# Designing a minibinder against an MPT63-like protein

A proline in a long loop of the target lies among aromatic side chains from both helices of the starting binder. The target is an MPT63-like domain-containing protein from Mycobacterium, possibly just one domain of it, and the binder has 65 residues. All structures and outcomes here are computational predictions, plausible but not measured by experiment.

Target sequence: MKFTKTAAKTAIGAAGIAAAAAFSAAPAMANPSIQDFGTSAPLISGPLVTAYTVSDLQPSSTTIPGYTPKGQLWEANVTAVANSGTVTPVVSDFNARTATGQNYHVVNNVPAPAGINPAPIPQGGQSTGKVYFDVTGAPPNGVVYNDGVQDVLIWTNNA

Starting binder: QLSPADRRLLERLLANAGYFRLRRAANGEPSPEAYEAFLESVVEYMKARGGSEEVREEFLRIASQ

That proline is the target's Pro118, in a loop running from Val107 to Pro120. The site also includes the target's Thr86 to Asp93, which ends in a short helix, the strand residues Ser45 and Leu48, and a loop carrying Asp147. Every edit is made to the binder, and each step is compared with the baseline, the best design so far.

1. What does F20Y do in the first helix? The ranking stays about the same. The binder's Phe20 rests against the target's Pro118 and Ala119, and tyrosine keeps that contact without finding a partner for its hydroxyl. The hydrogen bond from the binder's Tyr19 to the backbone of the target's Ile116 disappears at no evident cost. The starting design remains the baseline.

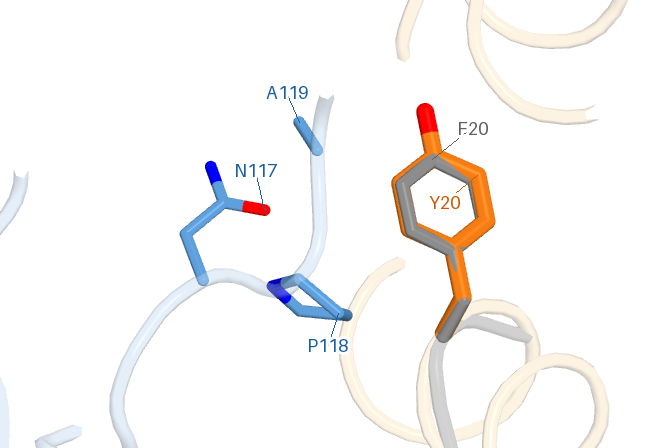
F20Y is shown beside the target's Asn117, Pro118 and Ala119, with the old side chain gray, the new one orange and target residues blue. In every panel, a dashed line is a polar contact in that particular model; the discussion ignores those that don't recur across predictions.

2. How does F20Y+Y45L, with an edit in each helix, compare? The calculation has no real preference, so the baseline stays. The binder's Tyr45 spans the target's Ser45, Leu48 and Val90, whereas the smaller leucine reaches only Leu48. Nearby, the binder's Arg49 moves its salt bridge from the target's Asp147 to Asp93 and gains a hydrogen bond to Tyr145. Since F20Y alone is neutral, the ring at binder position 45 appears dispensable, perhaps because the polar contacts around it can rearrange.

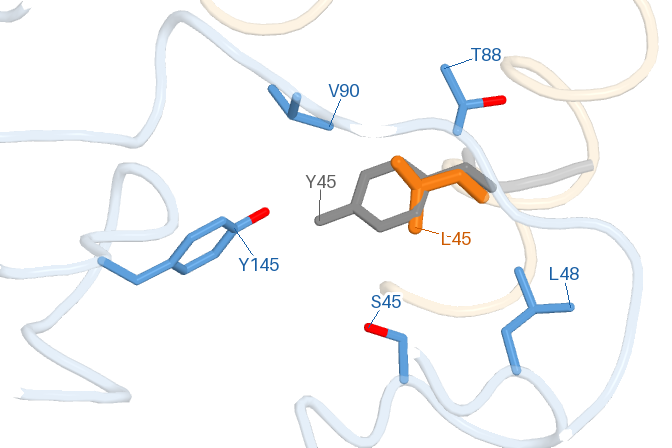
Y45L is shown with the target's Ser45, Leu48, Thr88, Val90 and Tyr145.

3. What follows from R12F+F38L? Predicted affinity decreases sharply, and the model cannot place the binder reliably. In the baseline, the binder's Arg12 forms a salt bridge with the target's Asp93 and hydrogen bonds with Ser92 and the backbone of Asp147. Phenylalanine offers this acidic patch neither charge nor side-chain donors. In the second helix, the binder's Phe38 covers the target's Thr88, Pro118 and Pro120, a surface that leucine would probably fill less well. Either edit could be responsible, and neither is kept.

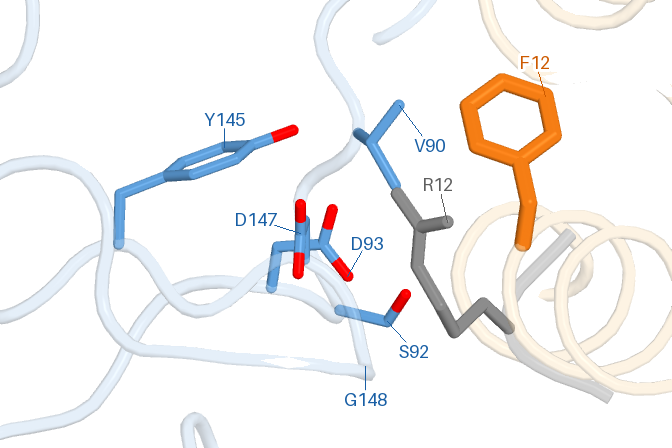
R12F, overlaid on the baseline pose, is shown with the target's Ser92, Asp93, Tyr145 and Asp147.

4. Where does Y19N+S41E rank? It ranks far worse, with no dependable binding pose, and is dropped. The binder's Tyr19 lies against the target's Val91, Asn108 and Pro118 while reaching the loop backbone, and asparagine is probably too short to do both. The binder's Ser41 hydrogen bonds to the target's Thr88 beside Pro120, where glutamate would bring extra length and a charge. The pair does not reveal which change matters more.

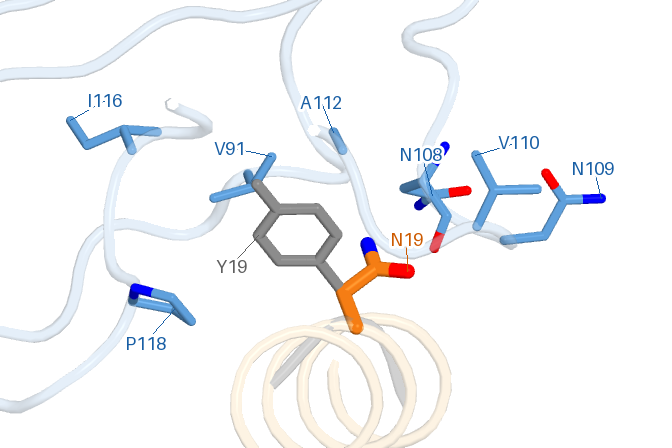
Y19N, overlaid on the baseline pose, is shown with the target's Val91, Asn108, Ile116 and Pro118.

5. What is the effect of N16Y on its own? It is predicted to diminish binding greatly, leaving the binder's position uncertain, and the baseline stands. The binder's Asn16, midway along the first helix, sits against the target's Val90 and hydrogen bonds to the backbone of Pro89 and Val91. A small amide can both donate and accept hydrogen bonds along an exposed backbone. Tyrosine probably cannot match that geometry and may be too bulky for the space.

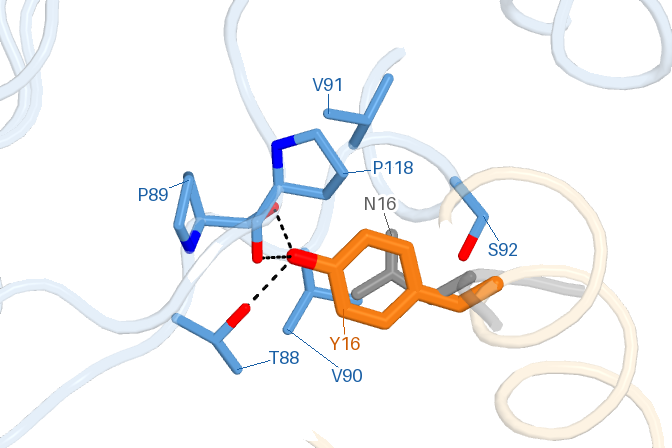
N16Y is shown with the target's Pro89, Val90, Val91 and Ser92.

6. How does the calculation treat F20H+A37G? Predicted affinity is essentially unchanged, as is the baseline. Histidine lies on the target's Pro118 and Ala119 as phenylalanine did, suggesting that this spot accepts flat rings of differing polarity. Binder position 37 only grazes the target's Pro120, with or without its methyl group. The binder loses the hydrogen bonds from Ser41 to the target's Thr88 and from Tyr19 to the target's Ile116, so neither looks essential.

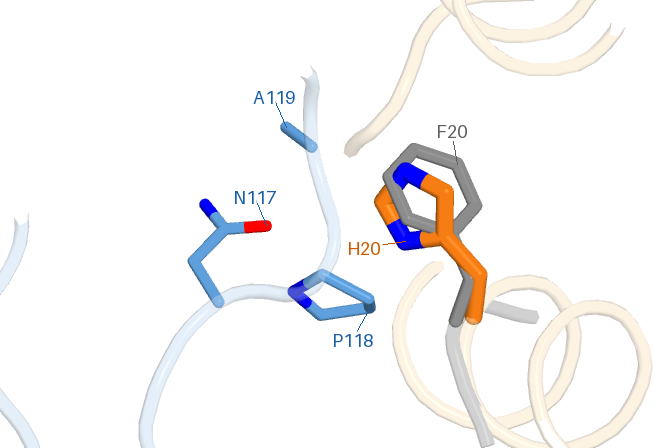
F20H is shown with the target's Asn117, Pro118 and Ala119.

7. What happens with N16F+Y45W? The calculation strongly disfavors it and settles on no trustworthy pose, so the pair is discarded. Phenylalanine removes the amide with which the binder's Asn16 holds the target's Pro89 and Val91 backbone. Tryptophan enlarges the ring facing the target's Ser45, Leu48 and Val90. Step 5 suggests that an aromatic residue at binder position 16 could explain the loss by itself, which leaves the effect of tryptophan unknown.

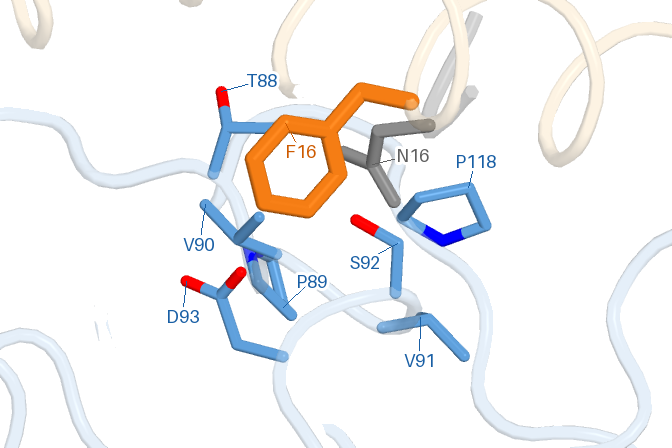
N16F, overlaid on the baseline pose, is shown with the target's Pro89, Val90, Val91 and Asp93.

8. How does R23A+E44D fare? It ranks worse and is not adopted. The binder's Arg23, late in the first helix, runs along the target's Ile116 and Asn117 and hydrogen bonds to the Gly115 backbone. Alanine gives this up and touches only Pro118. The binder's Arg12, Asn16 and Tyr19 lose hydrogen bonds too. Binder position 44 merely brushes the target's Leu48 before and after, so reduced coverage of the loop is the likelier cause, though the edits are not separated.

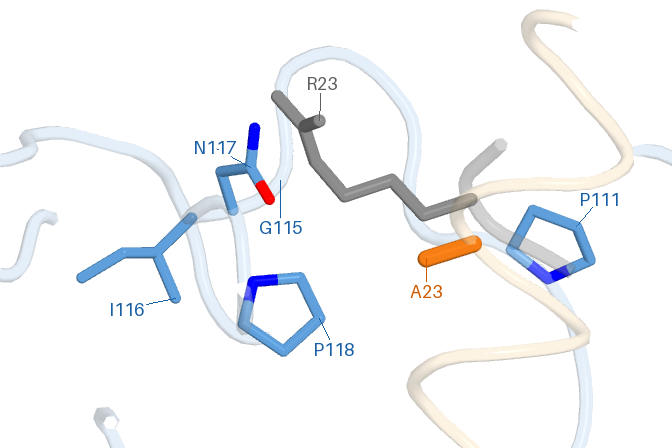
R23A is shown with the target's Gly115, Ile116, Asn117 and Pro118.

9. Does R7Q, early in the first helix, change anything? The ranking hardly moves, and the baseline is retained. Neither arginine nor glutamine makes a lasting contact with the target here. The bond between the binder's Tyr19 and the target's Ile116 vanishes even with this remote edit, which suggests that it is marginal to begin with.

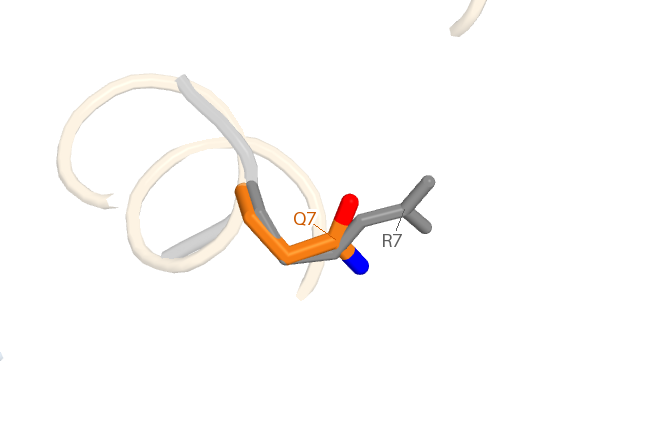
R7Q is shown with no target residue close enough to be drawn.

10. What comes of R23I+A26I, about a helical turn apart? The pair ranks level with the baseline and does not replace it. The binder's Ile23 gives up the hydrogen bond to the target's Gly115 but lies against Asn117 and Pro118. Its Ile26 meets the target's Pro111, as alanine did, and its Tyr19 gains contact with the target's Ala112. Nonpolar contact with the loop may be making up for the arginine.

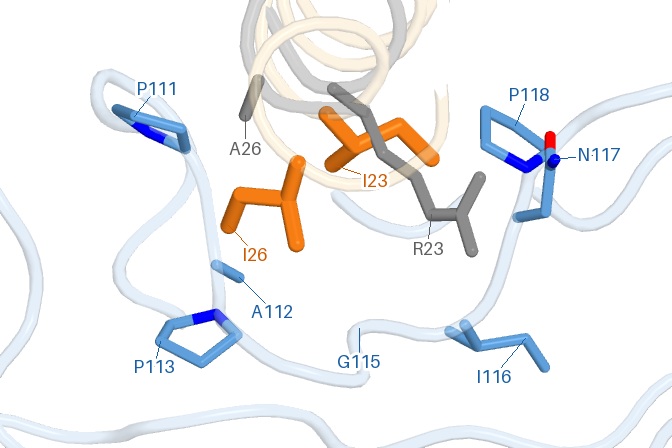
R23I+A26I is shown with the target's Pro111, Ala112, Asn117 and Pro118.

11. What does the model make of F20Y+R23L? Predicted affinity increases, and this design becomes the baseline. The binder's Tyr20 keeps the contact with the target's Pro118 and Ala119. Its Leu23 loses arginine's hydrogen bond but now spans the target's Pro111 and Asn117, and its Tyr19 switches backbone partner from the target's Ile116 to Ala112. F20Y alone is neutral in step 1, so leucine makes the difference, at least alongside tyrosine. Its nonpolar tip probably suits the proline ring.

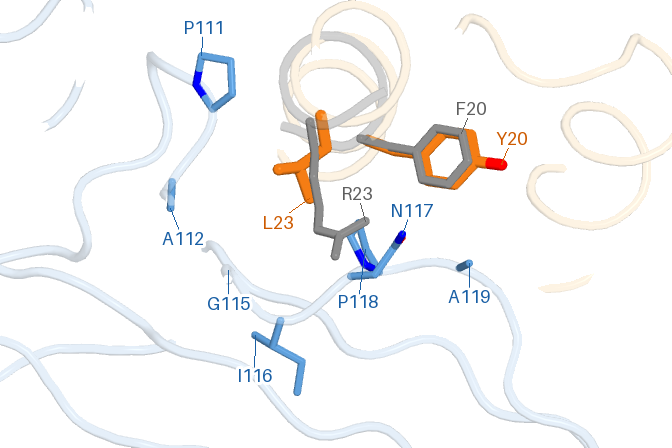
F20Y+R23L is shown with the target's Pro111, Ala112, Asn117, Pro118 and Ala119.

12. How does R7Q+S41H compare with this baseline? It ranks about equally and is not carried forward. Binder position 7 again stays clear of the target. In the second helix, histidine trades serine's hydrogen bond to the target's Thr88 for contact with Thr86, while still touching Pro120. The binder's Leu22 also reaches the target's Pro111. The added packing may offset the lost bond.

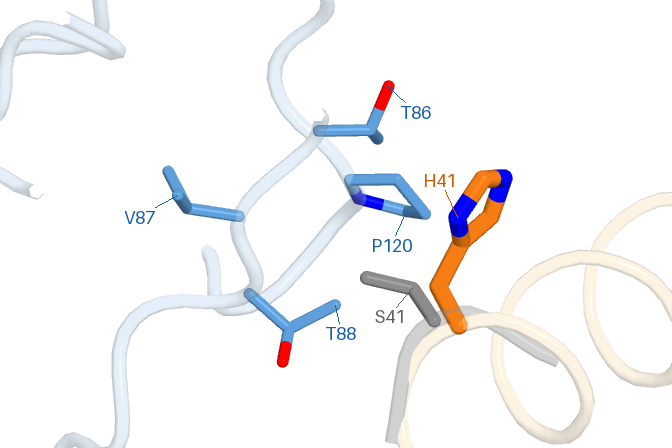
S41H is shown with the target's Thr86, Val87, Thr88 and Pro120.

13. What is the result of the adjacent edits L22M+L23N? They are disfavored by the calculation, and the baseline holds. At binder position 22, methionine shifts from the target's Asn109 and Val110 to Val110 and Pro111. At position 23, asparagine keeps Pro111, loses Asn117 and hydrogen bonds to the Ala112 backbone. The binder's Tyr19 loses its own bond to that backbone, and its Ala26 leaves the target's Pro111. Asparagine may be competing with the tyrosine, although methionine could share the blame.

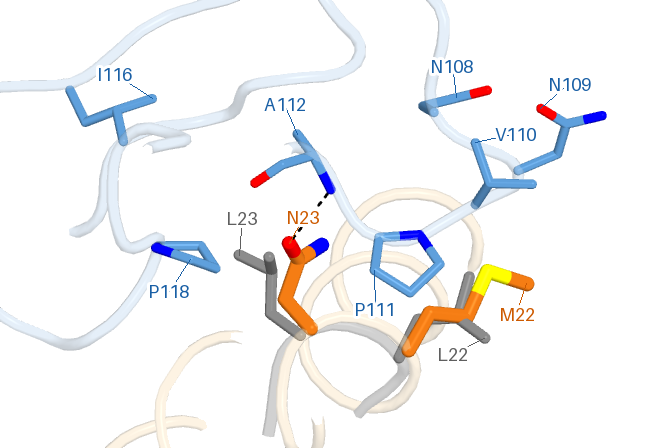
L22M+L23N is shown with the target's Asn109, Val110, Pro111 and Ala112.

14. And what about A5R+S41H? Predicted affinity holds steady, so the baseline is unchanged. Binder position 5, at the start of the first helix, has no stable target contact with either residue. The binder's His41 again meets the target's Thr86 and Pro120 in place of the bond to Thr88. New contacts elsewhere, including a hydrogen bond from the binder's Arg8 to the target's Gly148 backbone, bring no net gain.

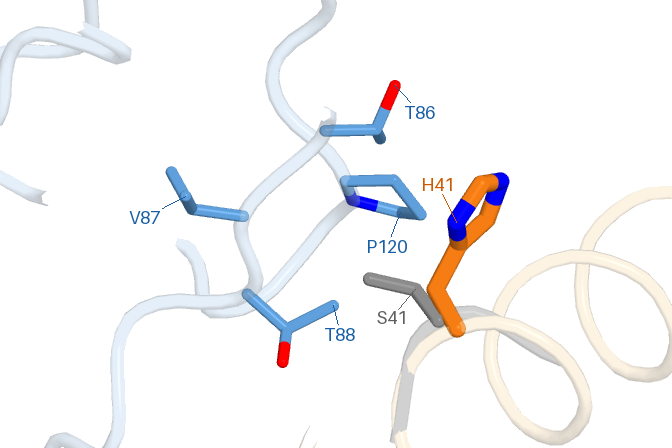
S41H is shown with the target's Thr86, Thr88 and Pro120.

15. How is Y19F+E44N judged? It ranks far worse and is set aside. The binder's Phe19 still lies against the target's Val91, Asn108 and Pro118, but it has no hydroxyl to bond with the Ala112 backbone. Binder position 44 stays in only glancing contact with the target's Leu48. The missing hydroxyl is the likelier cause, although E44N is not tested alone. Since earlier variants lose Tyr19's modelled hydrogen bond without penalty, the hydroxyl may matter more as a polar group within the loop than through any one bond.

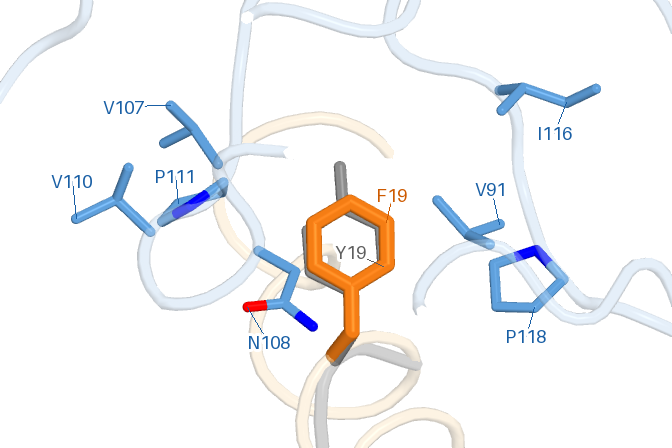
Y19F is shown with the target's Val91, Asn108, Ile116 and Pro118.

16. What does V42T do in the second helix? It is predicted to boost binding and becomes the baseline. Threonine is about the size of valine, with a hydroxyl in place of a methyl group. Both residues only skim the target's Thr88, and no new interaction appears, so the contacts do not explain the gain.

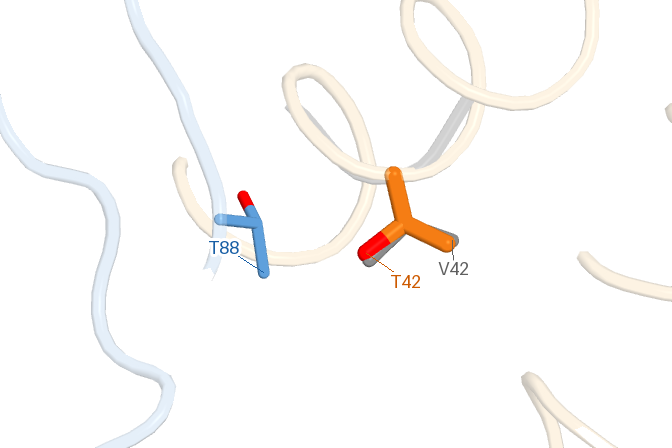
V42T is shown with the target's Thr88.

17. Where does L23T+R49D leave the design? Predicted affinity decreases, and the edits are not kept. The shorter threonine exchanges leucine's contacts with the target's Pro111 and Asn117 for Pro118 alone. The binder's Tyr19, Leu22 and Phe38 also lose their links to the target's Ala112, Val110 and Pro118, respectively. Late in the second helix, reversing the charge removes the salt bridge to the target's Asp147, and the binder's Asp49 pairs with the target's Lys5 instead. Either the looser hold on the loop or an acid near the acidic patch could account for the decline.

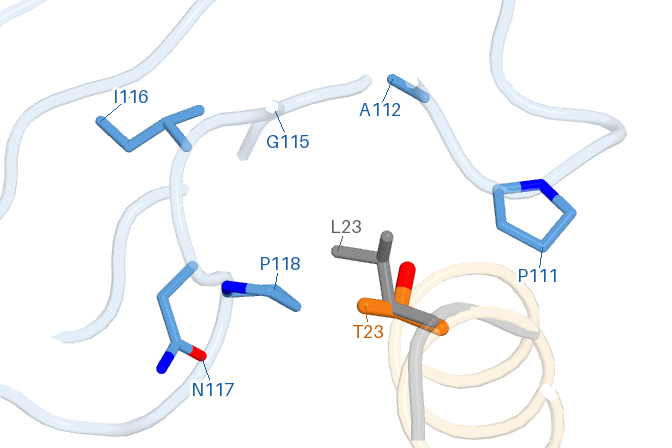
L23T is shown with the target's Pro111, Ala112, Asn117 and Pro118.

The best design overall is the one from step 16, carrying F20Y+R23L+V42T. It ranks better than the start, and its interface is predicted with confidence.

Final binder: QLSPADRRLLERLLANAGYYRLLRAANGEPSPEAYEAFLESTVEYMKARGGSEEVREEFLRIASQ

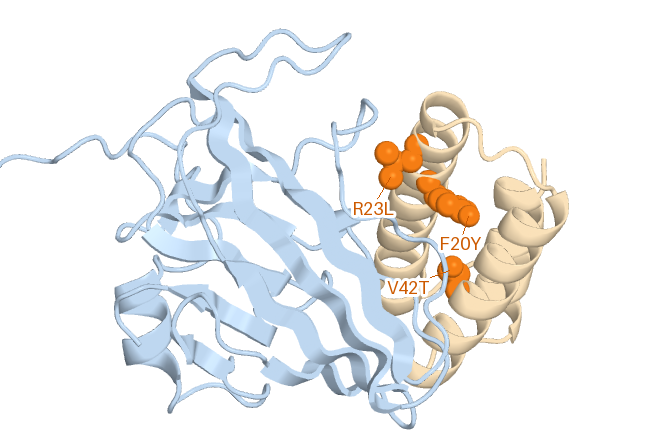
The whole final complex is shown with the target pale blue, the binder pale orange and the side chains that differ from the start as orange spheres.

For this target, the predictions favor a small amide at binder position 16, bonded to the target's Pro89 and Val91 backbone, and disfavor aromatic rings there. They favor tyrosine at binder position 19, with its ring against the target's Pro118 and its hydroxyl toward the loop backbone. Leucine is the preferred residue at binder position 23, spanning the target's Pro111 and Asn117, and threonine is preferred to valine at binder position 42 for reasons that remain unclear.

On the weaker evidence of paired edits, the predictions also favor keeping the binder's Arg12 and Arg49 facing the target's Asp93 and Asp147, its Phe38 over the target's Pro118 and Pro120, and its Leu22 beside the target's Val110. Alanine, asparagine and threonine at binder position 23, glutamate at 41 and aspartate at 49 appear only in designs that rank worse and are best avoided. There is more freedom elsewhere in the binder: position 20 accepts phenylalanine, tyrosine or histidine, 41 accepts serine or histidine, 45 accepts tyrosine or leucine, and the edits at 5 and 7 make little predicted difference.